# Side-chain swaps in a minibinder against Immunity protein 26

Target, Immunity protein 26 of a polymorphic toxin system from Betaproteobacteria (possibly a single domain of it): MKIPPTNLVVLKKTRRQPEPGDIFAFQLEQMPDRYFFGRVVATDTKIGNVRDFEAVLIYLYHASSPSKTDIPSLAPTDLLVPPIGANRLPWTRGFFEVVRSGPNTAADLLPQHCFRDVRGWFFDEYGNRLPEAVEPVGVCGVAGIGAIDDNISKALGLPLKEDASSD

Starting binder, 74 residues: QRFGGYIPAGLLYSENVTEKDLKRVFYFIVEQSGEVEDNKNDPKAFEKAKKQLKRIKKFFIKLKKKYKKQKKKQ

Here is the predicted structure of the unmutated complex.
């Protein structure tokens, strides 16, 4: 089964599952001299409201470094995109490489997560309805590798990879 | 035009399911099939991934039916 073309490059494939507090690196083929970083916030979420599917809540940061082991300051106020509920393939297929483990602290996290669904309703990461938007507002849904790649690419001003089977 | 795999929440309650929505869910199913395969040698993860794939496929069938009904009403 094929992964769609991506701007994300494969760093290191692994069987290790993402864990809360993991810091992972990722890289775009158009920016070979920089690594970007993300954080696993939670792995037991109900983002997307799909029965029996626990999305991985991640932050993706603006901050970058020439070295994947030289992790810059990663502030929850400096996200490249709103928080994302993701599947687990980015780690197993090697697009996200864990470079540091350890628990999240309160300072690492947004005080409230907020996701908007197709009806315009707002939910936290556990499916509780919120009465109004709390910025940054993510999209309530579960993103695969292709959607994650699209979000990162748009935020970085990179052209999207074309799906071989699309128009 | 790119349709990265994605499952939007609340789509079954929408009055305007699009062909793009169907394609995004389809590509997510393709990815999830790969997750099942990736976990083949971990019995607990394999069964969990298979259960998840089954749920997503059922959702997709419902979504296709909803899309067809919308097209008939228009």
């Amino acid at each position: 089964m094929k992964i769609p073309p991506t701007n994300l490059v494969v760093l290191k494939k692994t069987r290790r599952q993402p864990e809360p507090g993991d810091i992972f690196a990722f890289q775009l083929e158009q920016m070979p001299d920089r690594y970007f970083f993300g954080r696993v916030v939670a792995t037991d979420t109900k983002i997307g409201n799909v029965r029996d599917f626990e999305a991985v809540l991640i932050y993706l940061y603006h901050a970058s470094s020439p070295s994947k082991t030289d992790i810059p300051s990663l502030a929850p106020t400096d996200l490249l995109v709103p928080p994302i509920g993701a599947n687990r393939l980015p780690w197993t297929r090697g697009f996200f490489e864990v470079v540091r483990s350890g628990p999240n602290t309160a300072a690492d996290l947004l005080p409230q997560h907020c996701f908007r669904d197709v009806r315009g309703w707002f939910f936290d990461e556990y499916g509780n309805r919120l009465p109004e938007a709390v910025e940054p507002v993510g999209v309530c849904g579960v993103a695969g590798i292709g959607a994650i790649d699209d979000n990162i690419s748009k935020a970085l001003g990179l052209p999207l990879k074309e799906d071989a089977s699309s128009d | 035009q790119r349709f990265g795999g994605y499952i939007p929440a609340g789509l079954l309650y929408s009055e305007n399911v699009t062909e793009k929505d169907l394609k995004r869910v389809f590509y997510f199913i393709v990815e999830q099939s790969g997750e099942v395969e990736d976990n083949k040698n971990d019995p607990k993860a394999f069964e969990k991934a298979k259960k998840q794939l089954k749920r997503i496929k059922k959702f997709f069938i419902k979504l296709k039916k909803k899309y067809k009904k919308q097209k008939k009403k228009q």

The site centred on target strand V139–A143, which led through G144 into a helix bearing I145, G146, A147, D149 and D150. Around it lay the target's G48–E54 loop, a helical patch including R88, L89, T92 and R93, and a stretch around R119. The binder laid a short strand along the target's and met the surrounding surface with its loops and two helices.

All structures and outcomes here are model predictions, and none has been checked by experiment. Each step applied one or more swaps to the parent, the best design up to that point.

## 1. I56L

I56, in the binder's second helix, rested against target F53. With leucine there, the design ranked about the same, and the parent was kept. L56 reached the same ring, so the branching of this hydrophobic side chain seemed to matter little.

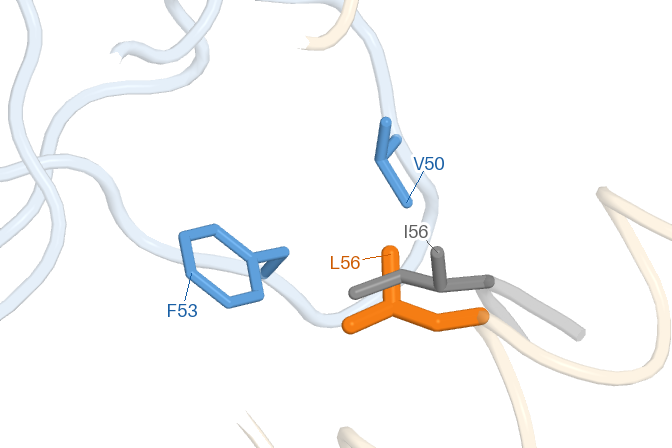
I56L near target V50 and F53, with the old side chain in gray, the new one in orange and target residues in blue. In every panel, a dashed line is a polar contact in that particular model; the text counts only contacts that most of the models share.

## 2. F28L

F28, in the binder's first helix, sat among target F53, N87, V142, A143 and G144. Predicted affinity fell sharply with leucine, and the swap was dropped.

L28 only grazed N87, V142 and G144 and no longer reached F53 or A143. Elsewhere, binder Y6 lost its hydrogen bond to target G141. A broad aromatic ring can probably bridge the target's loop and strand where the smaller leucine leaves a gap.

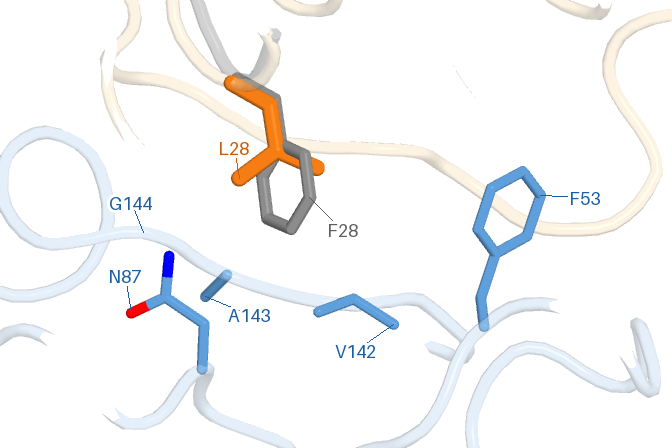
F28L with target F53, N87, V142, A143 and G144.

## 3. Y6W

Y6, on the binder's strand, lay across target V139, G141, V142, A143 and A147, and hydrogen-bonded to the backbone of V139 and G141. Tryptophan was level with it by the score and was not adopted.

W6 gave up those hydrogen bonds and the A147 contact, but covered the whole V139–A143 stretch. Aromatic cover of this strand may count for more than the tyrosine hydroxyl.

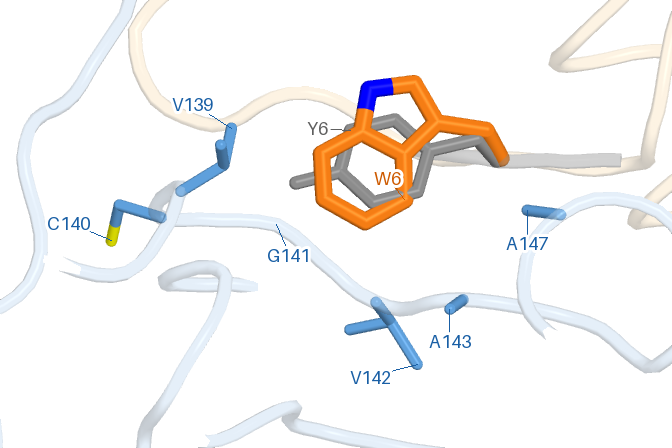
Y6W beside target V139–A143 and A147.

## 4. A9Y

Binder A9, in the loop after the strand, nestled against target G48 and C140 and made backbone hydrogen bonds with V118 and C140. The tyrosine variant was less likely to bind, by the model, and was discarded.

Y9 touched target N49 and V50 instead, and both backbone bonds disappeared. Binder Y6 also lost part of its hold on the target strand. The ring was probably too bulky for a spot where the main chains approach closely.

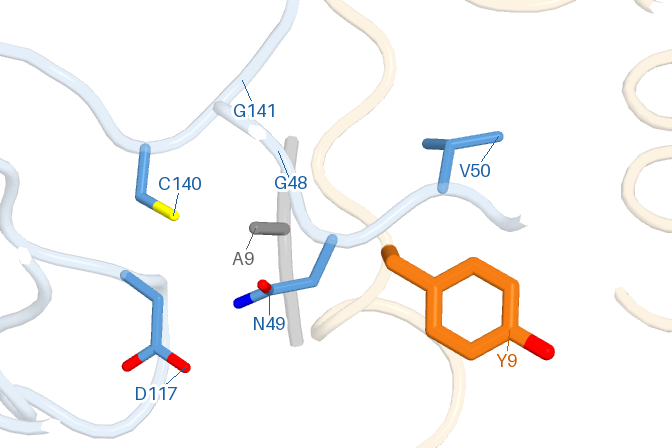
A9Y with target G48, N49, V50, D117, C140 and G141.

## 5. E35I

E35, in the binder's first helix, leaned on target L89. Isoleucine ranked better, and this design became the parent.

I35 kept L89 and added target N87 and R88, while binder D38 settled closer against target T92 and R93. A hydrophobic side chain likely suits the leucine and the nonpolar stem of R88 better than a carboxylate that had no salt bridge. The gain came despite binder E31 and Q52 each losing a hydrogen bond to the target backbone.

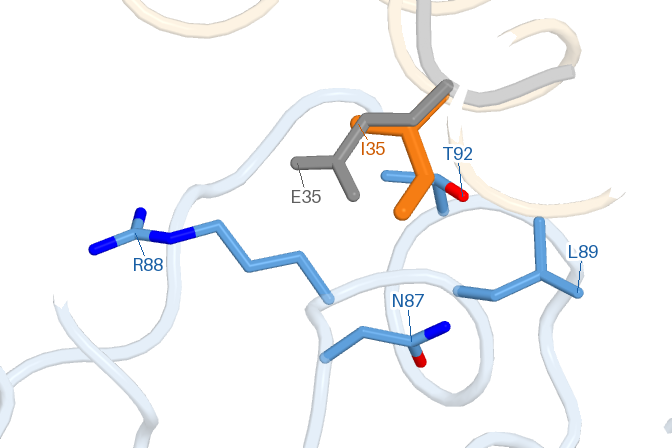
E35I with target N87, R88, L89 and T92.

## 6. G4D

G4, in the binder's N-terminal loop, only brushed target G146, A147 and D163. Predicted affinity rose with aspartate, and the swap was carried forward.

D4 made firm contact with target A147, and binder F59 now reached target V50. The new carboxylate lay near target D150, so charge pairing does not explain the gain. A short side chain may have filled space against the helix, or steadied a flexible loop.

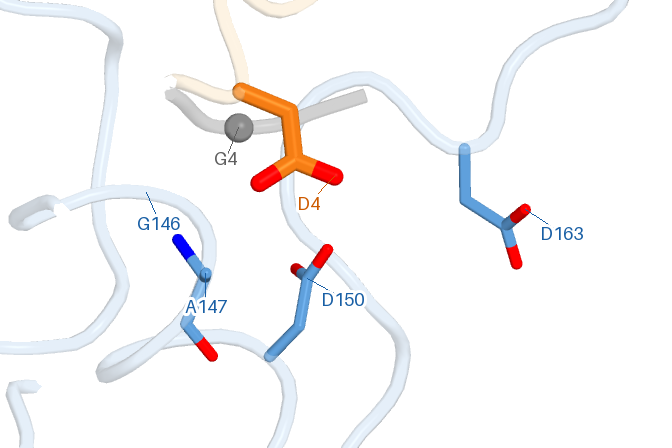
G4D with target G146, A147, D150 and D163.

## 7. I7G, D38P and F59L

On the binder's strand, I7 touched target V50 and shared backbone hydrogen bonding with V142. In its first helix, D38 hydrogen-bonded to target T92 and formed a salt bridge with R93, and in its second, F59 also touched V50. The triple swap ranked far worse and was rejected.

The model could not place this binder reliably, so there were no new contacts to interpret. Glycine tends to weaken strands, proline disrupts helices, and leucine offers less surface than phenylalanine. Any of these could have contributed.

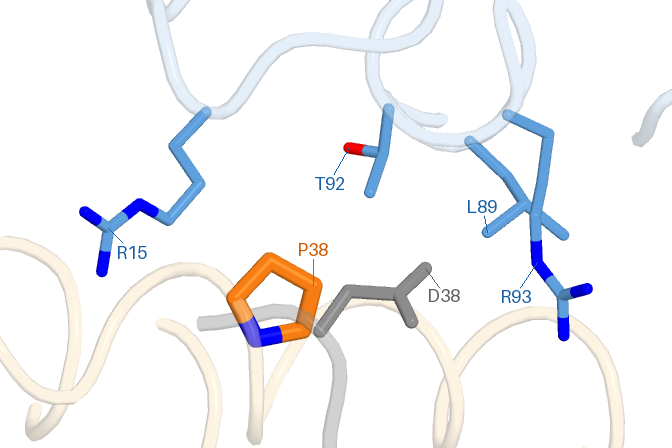
D38P with target R15, L89, T92 and R93.

## 8. I56S

Binder I56, still in contact with target F53, was changed to small, polar serine. Predicted affinity held steady, and the parent stayed.

S56 hardly reached F53 and binder F59 lost target V50, but binder Q32 came up against F53. Together with the leucine result, this suggests that position 56 contributes little or that neighbours can cover for it.

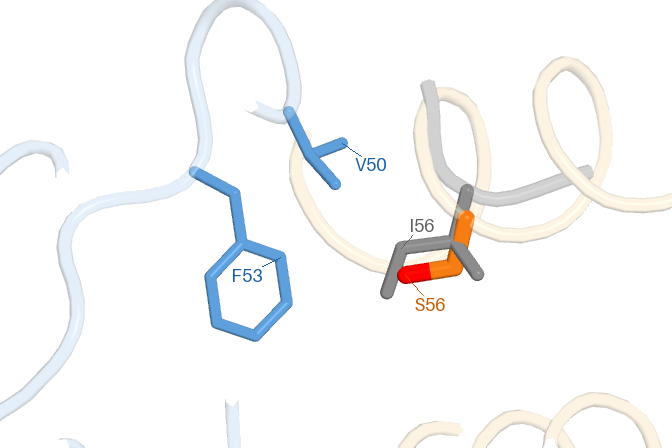
I56S with target V50 and F53.

## 9. G34R

In the parent, G34 of the binder's first helix made only glancing contact with target M1 and R93. Arginine was neither superior nor inferior by the score and was left out. R34 lay against target R93, where the added contact may have been offset by repulsion between positive charges.

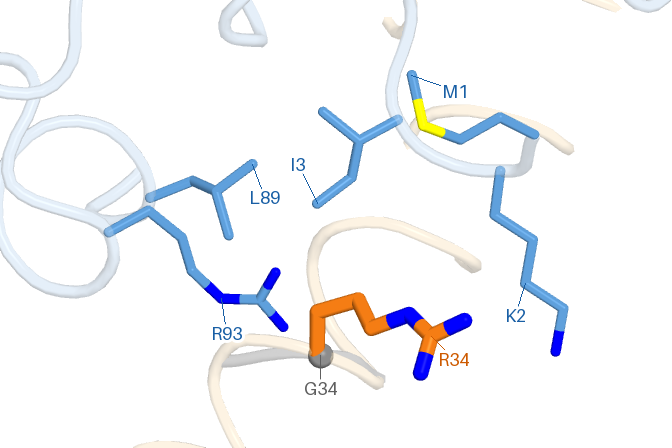
G34R with target M1, K2, I3, L89 and R93.

## 10. F3L, D4N and Q52E

In the binder's N-terminal loop, F3 skimmed target P4, and D4 touched A147 close to the like-charged D150. Q52, in the binder's second helix, rested on target F53. The combination was superior by the score, and all three swaps entered the parent.

N4 contacted target G146 and A147 and hydrogen-bonded to D150. E52 kept F53 and gained a hydrogen bond to the backbone of target E54, though near that residue's negative charge. L3 only brushed target D163. Trading repulsion for a hydrogen bond at position 4 is a plausible explanation, but no variant separated the swaps.

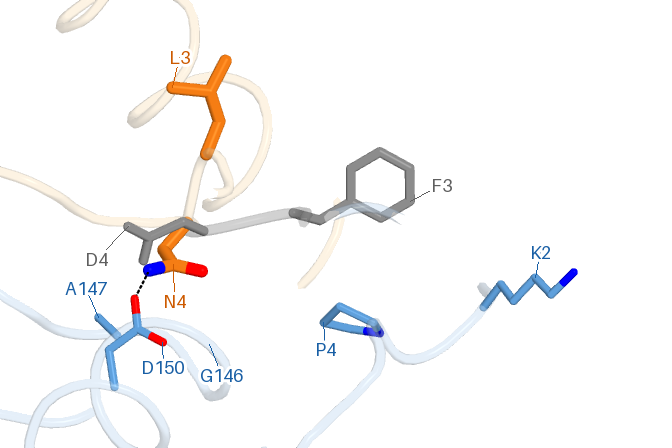
D4N and F3L with target K2, P4, G146, A147 and D150.

## 11. K71L

K71, late in the binder's second helix, had no lasting contact with the target. The leucine variant ranked alongside the parent and was not kept. L71 also stayed clear of the target, which probably explains the indifference.

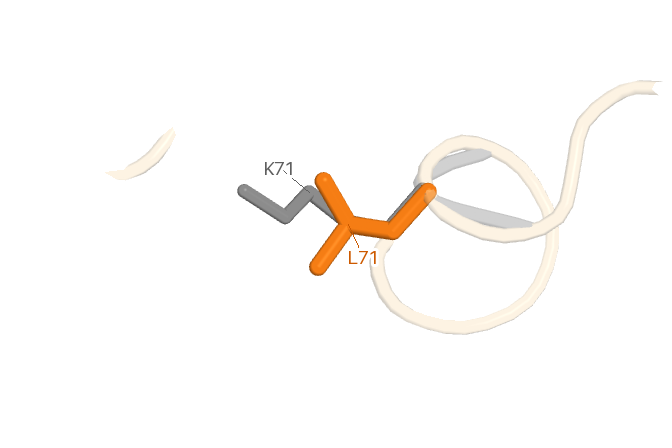
K71L, with no target residue near enough to be drawn.

## 12. Y13N

Binder Y13, a loop residue, lay against target R119. With asparagine, the design was about as likely to bind, by the model, so the parent stood. N13 still touched R119, suggesting that this contact does not need an aromatic ring.

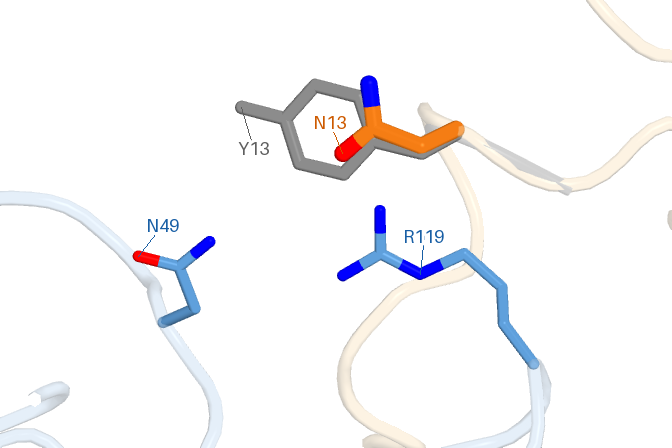
Y13N with target N49 and R119.

## 13. A49F

A49, in the binder's second helix, made no consistent target contact. Phenylalanine left the ranking essentially unchanged and was not retained.

F49 reached target Q17 and R88, but binder A45 lost Q17 and binder D38 lost its hydrogen bond to target T92. The gains and losses may have cancelled.

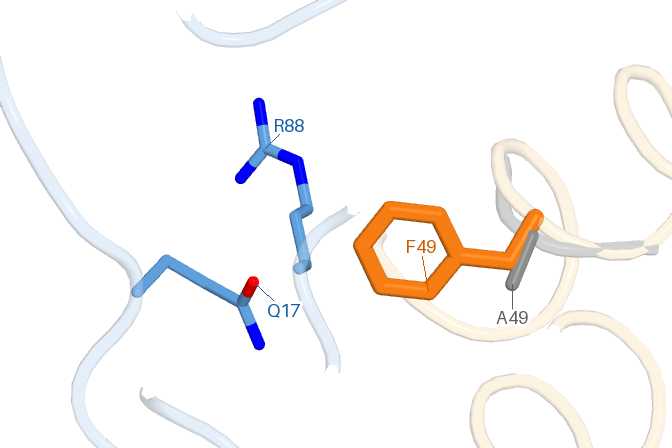
A49F with target Q17 and R88.

## 14. G5Q, Y13N and A49F

G5, just before the binder's strand, made a backbone hydrogen bond with target G144. Binder Y13 touched target R119, and binder A49 had no steady partner. Predicted affinity fell steeply when all three were swapped, and the parent remained.

Q5 touched target A147 but lost the G144 bond, and neighbouring N4 lost its hold on target A147 and D150. N13 scarcely met R119, while F49 again reached Q17 and R88. Since Y13N and A49F were each neutral alone, suspicion fell on G5Q, although the swaps may have interacted.

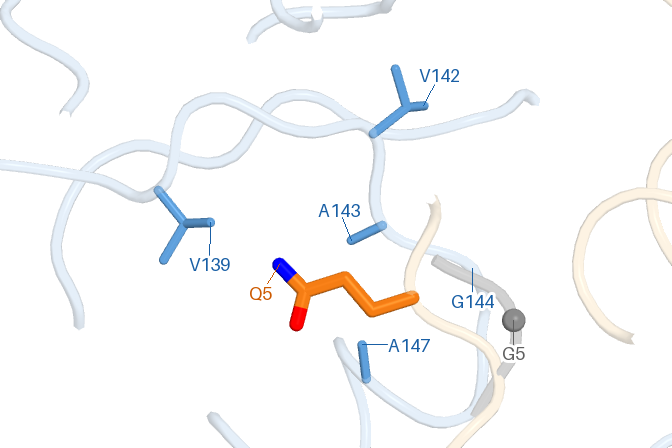
G5Q with target V139, V142, A143, G144 and A147.

## 15. G10V, A49F and I56L

Binder G10, in the loop after the strand, lightly touched target D117, V118 and R119. In the second helix, A49 had no regular contact and I56 met target F53. This set was far inferior by the score and was dropped.

V10 pressed against target V118 and R119, F49 met Q17 and R88, and L56 kept F53. Binder N4 lost its packing against target G146 and A147, though it gained a backbone bond to A147. Valine may have strained a loop that needs glycine's flexibility, as the other swaps had been tolerated singly. However, G10V was never tried alone.

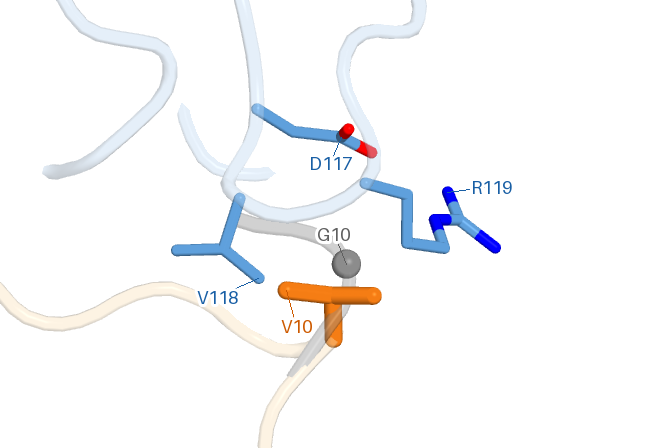
G10V with target D117, V118 and R119.

## 16. G5Q

Binder G5, with its backbone bond to target G144, was now changed by itself. The design ranked worse, and the parent was kept.

Q5 only grazed target V142, A143 and A147. As in step 14, the G144 bond vanished, along with the bond from binder N4 to target D150. Glycine probably allows a close approach or backbone shape that glutamine cannot match. The fall was smaller than in step 14, so the companion swaps may have added to that loss.

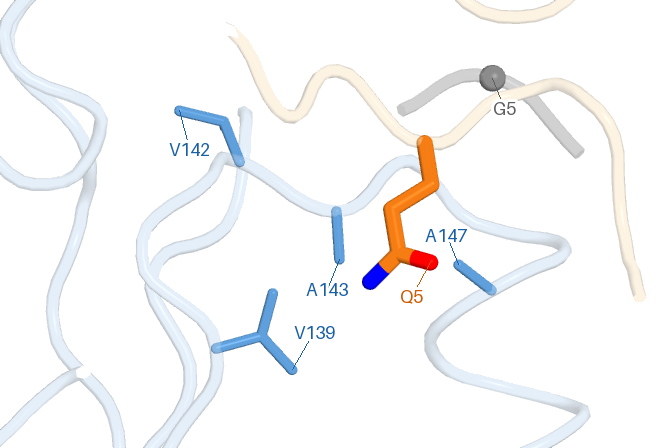
G5Q with target V139, V142, A143 and A147.

## The resulting design

The best design was the one from step 10: QRLNGYIPAGLLYSENVTEKDLKRVFYFIVEQSGIVEDNKNDPKAFEKAKKELKRIKKFFIKLKKKYKKQKKKQ

It differed from the start by F3L, G4N, E35I and Q52E. It ranked far better than the starting binder, and its interface was predicted with confidence.

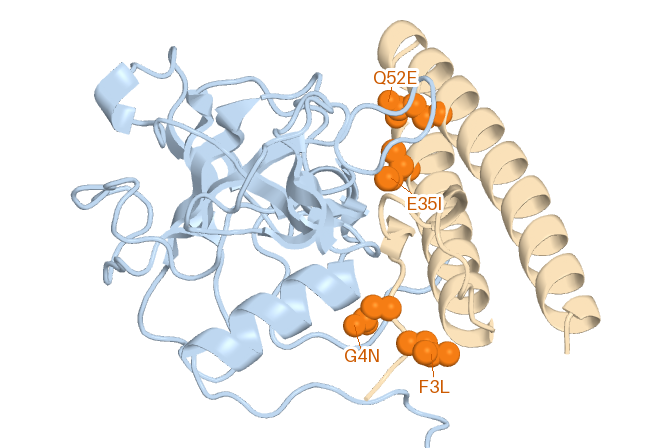
The final complex, with the target in pale blue, the binder in pale orange and side chains that differ from the start as orange spheres.

## What the predictions favor

The predictions favored a binder whose main chain fits closely along the target strand, with binder G5, I7 and A9 bonding to the backbone of target G144, V142, V118 and C140. This called for glycine at position 5, a small residue at 9 and, less certainly, glycine at 10. Either tyrosine or tryptophan served at 6.

Around that core, the model preferred an aromatic ring at binder 28, between target F53 and V142, and hydrophobic isoleucine at 35, against target N87–L89. A short polar side chain suited position 4, with asparagine able to bond to target D150. Binder R2 paired with target D149 and D150 and binder E31 bonded to target N87, though neither was varied. Positions 13, 34, 49, 56 and 71 tolerated the single swaps tried, without benefit.

The changes to avoid, by these predictions, were added bulk at binder 5 or 9, a smaller side chain at 28, and the combinations containing G10V or I7G, D38P and F59L.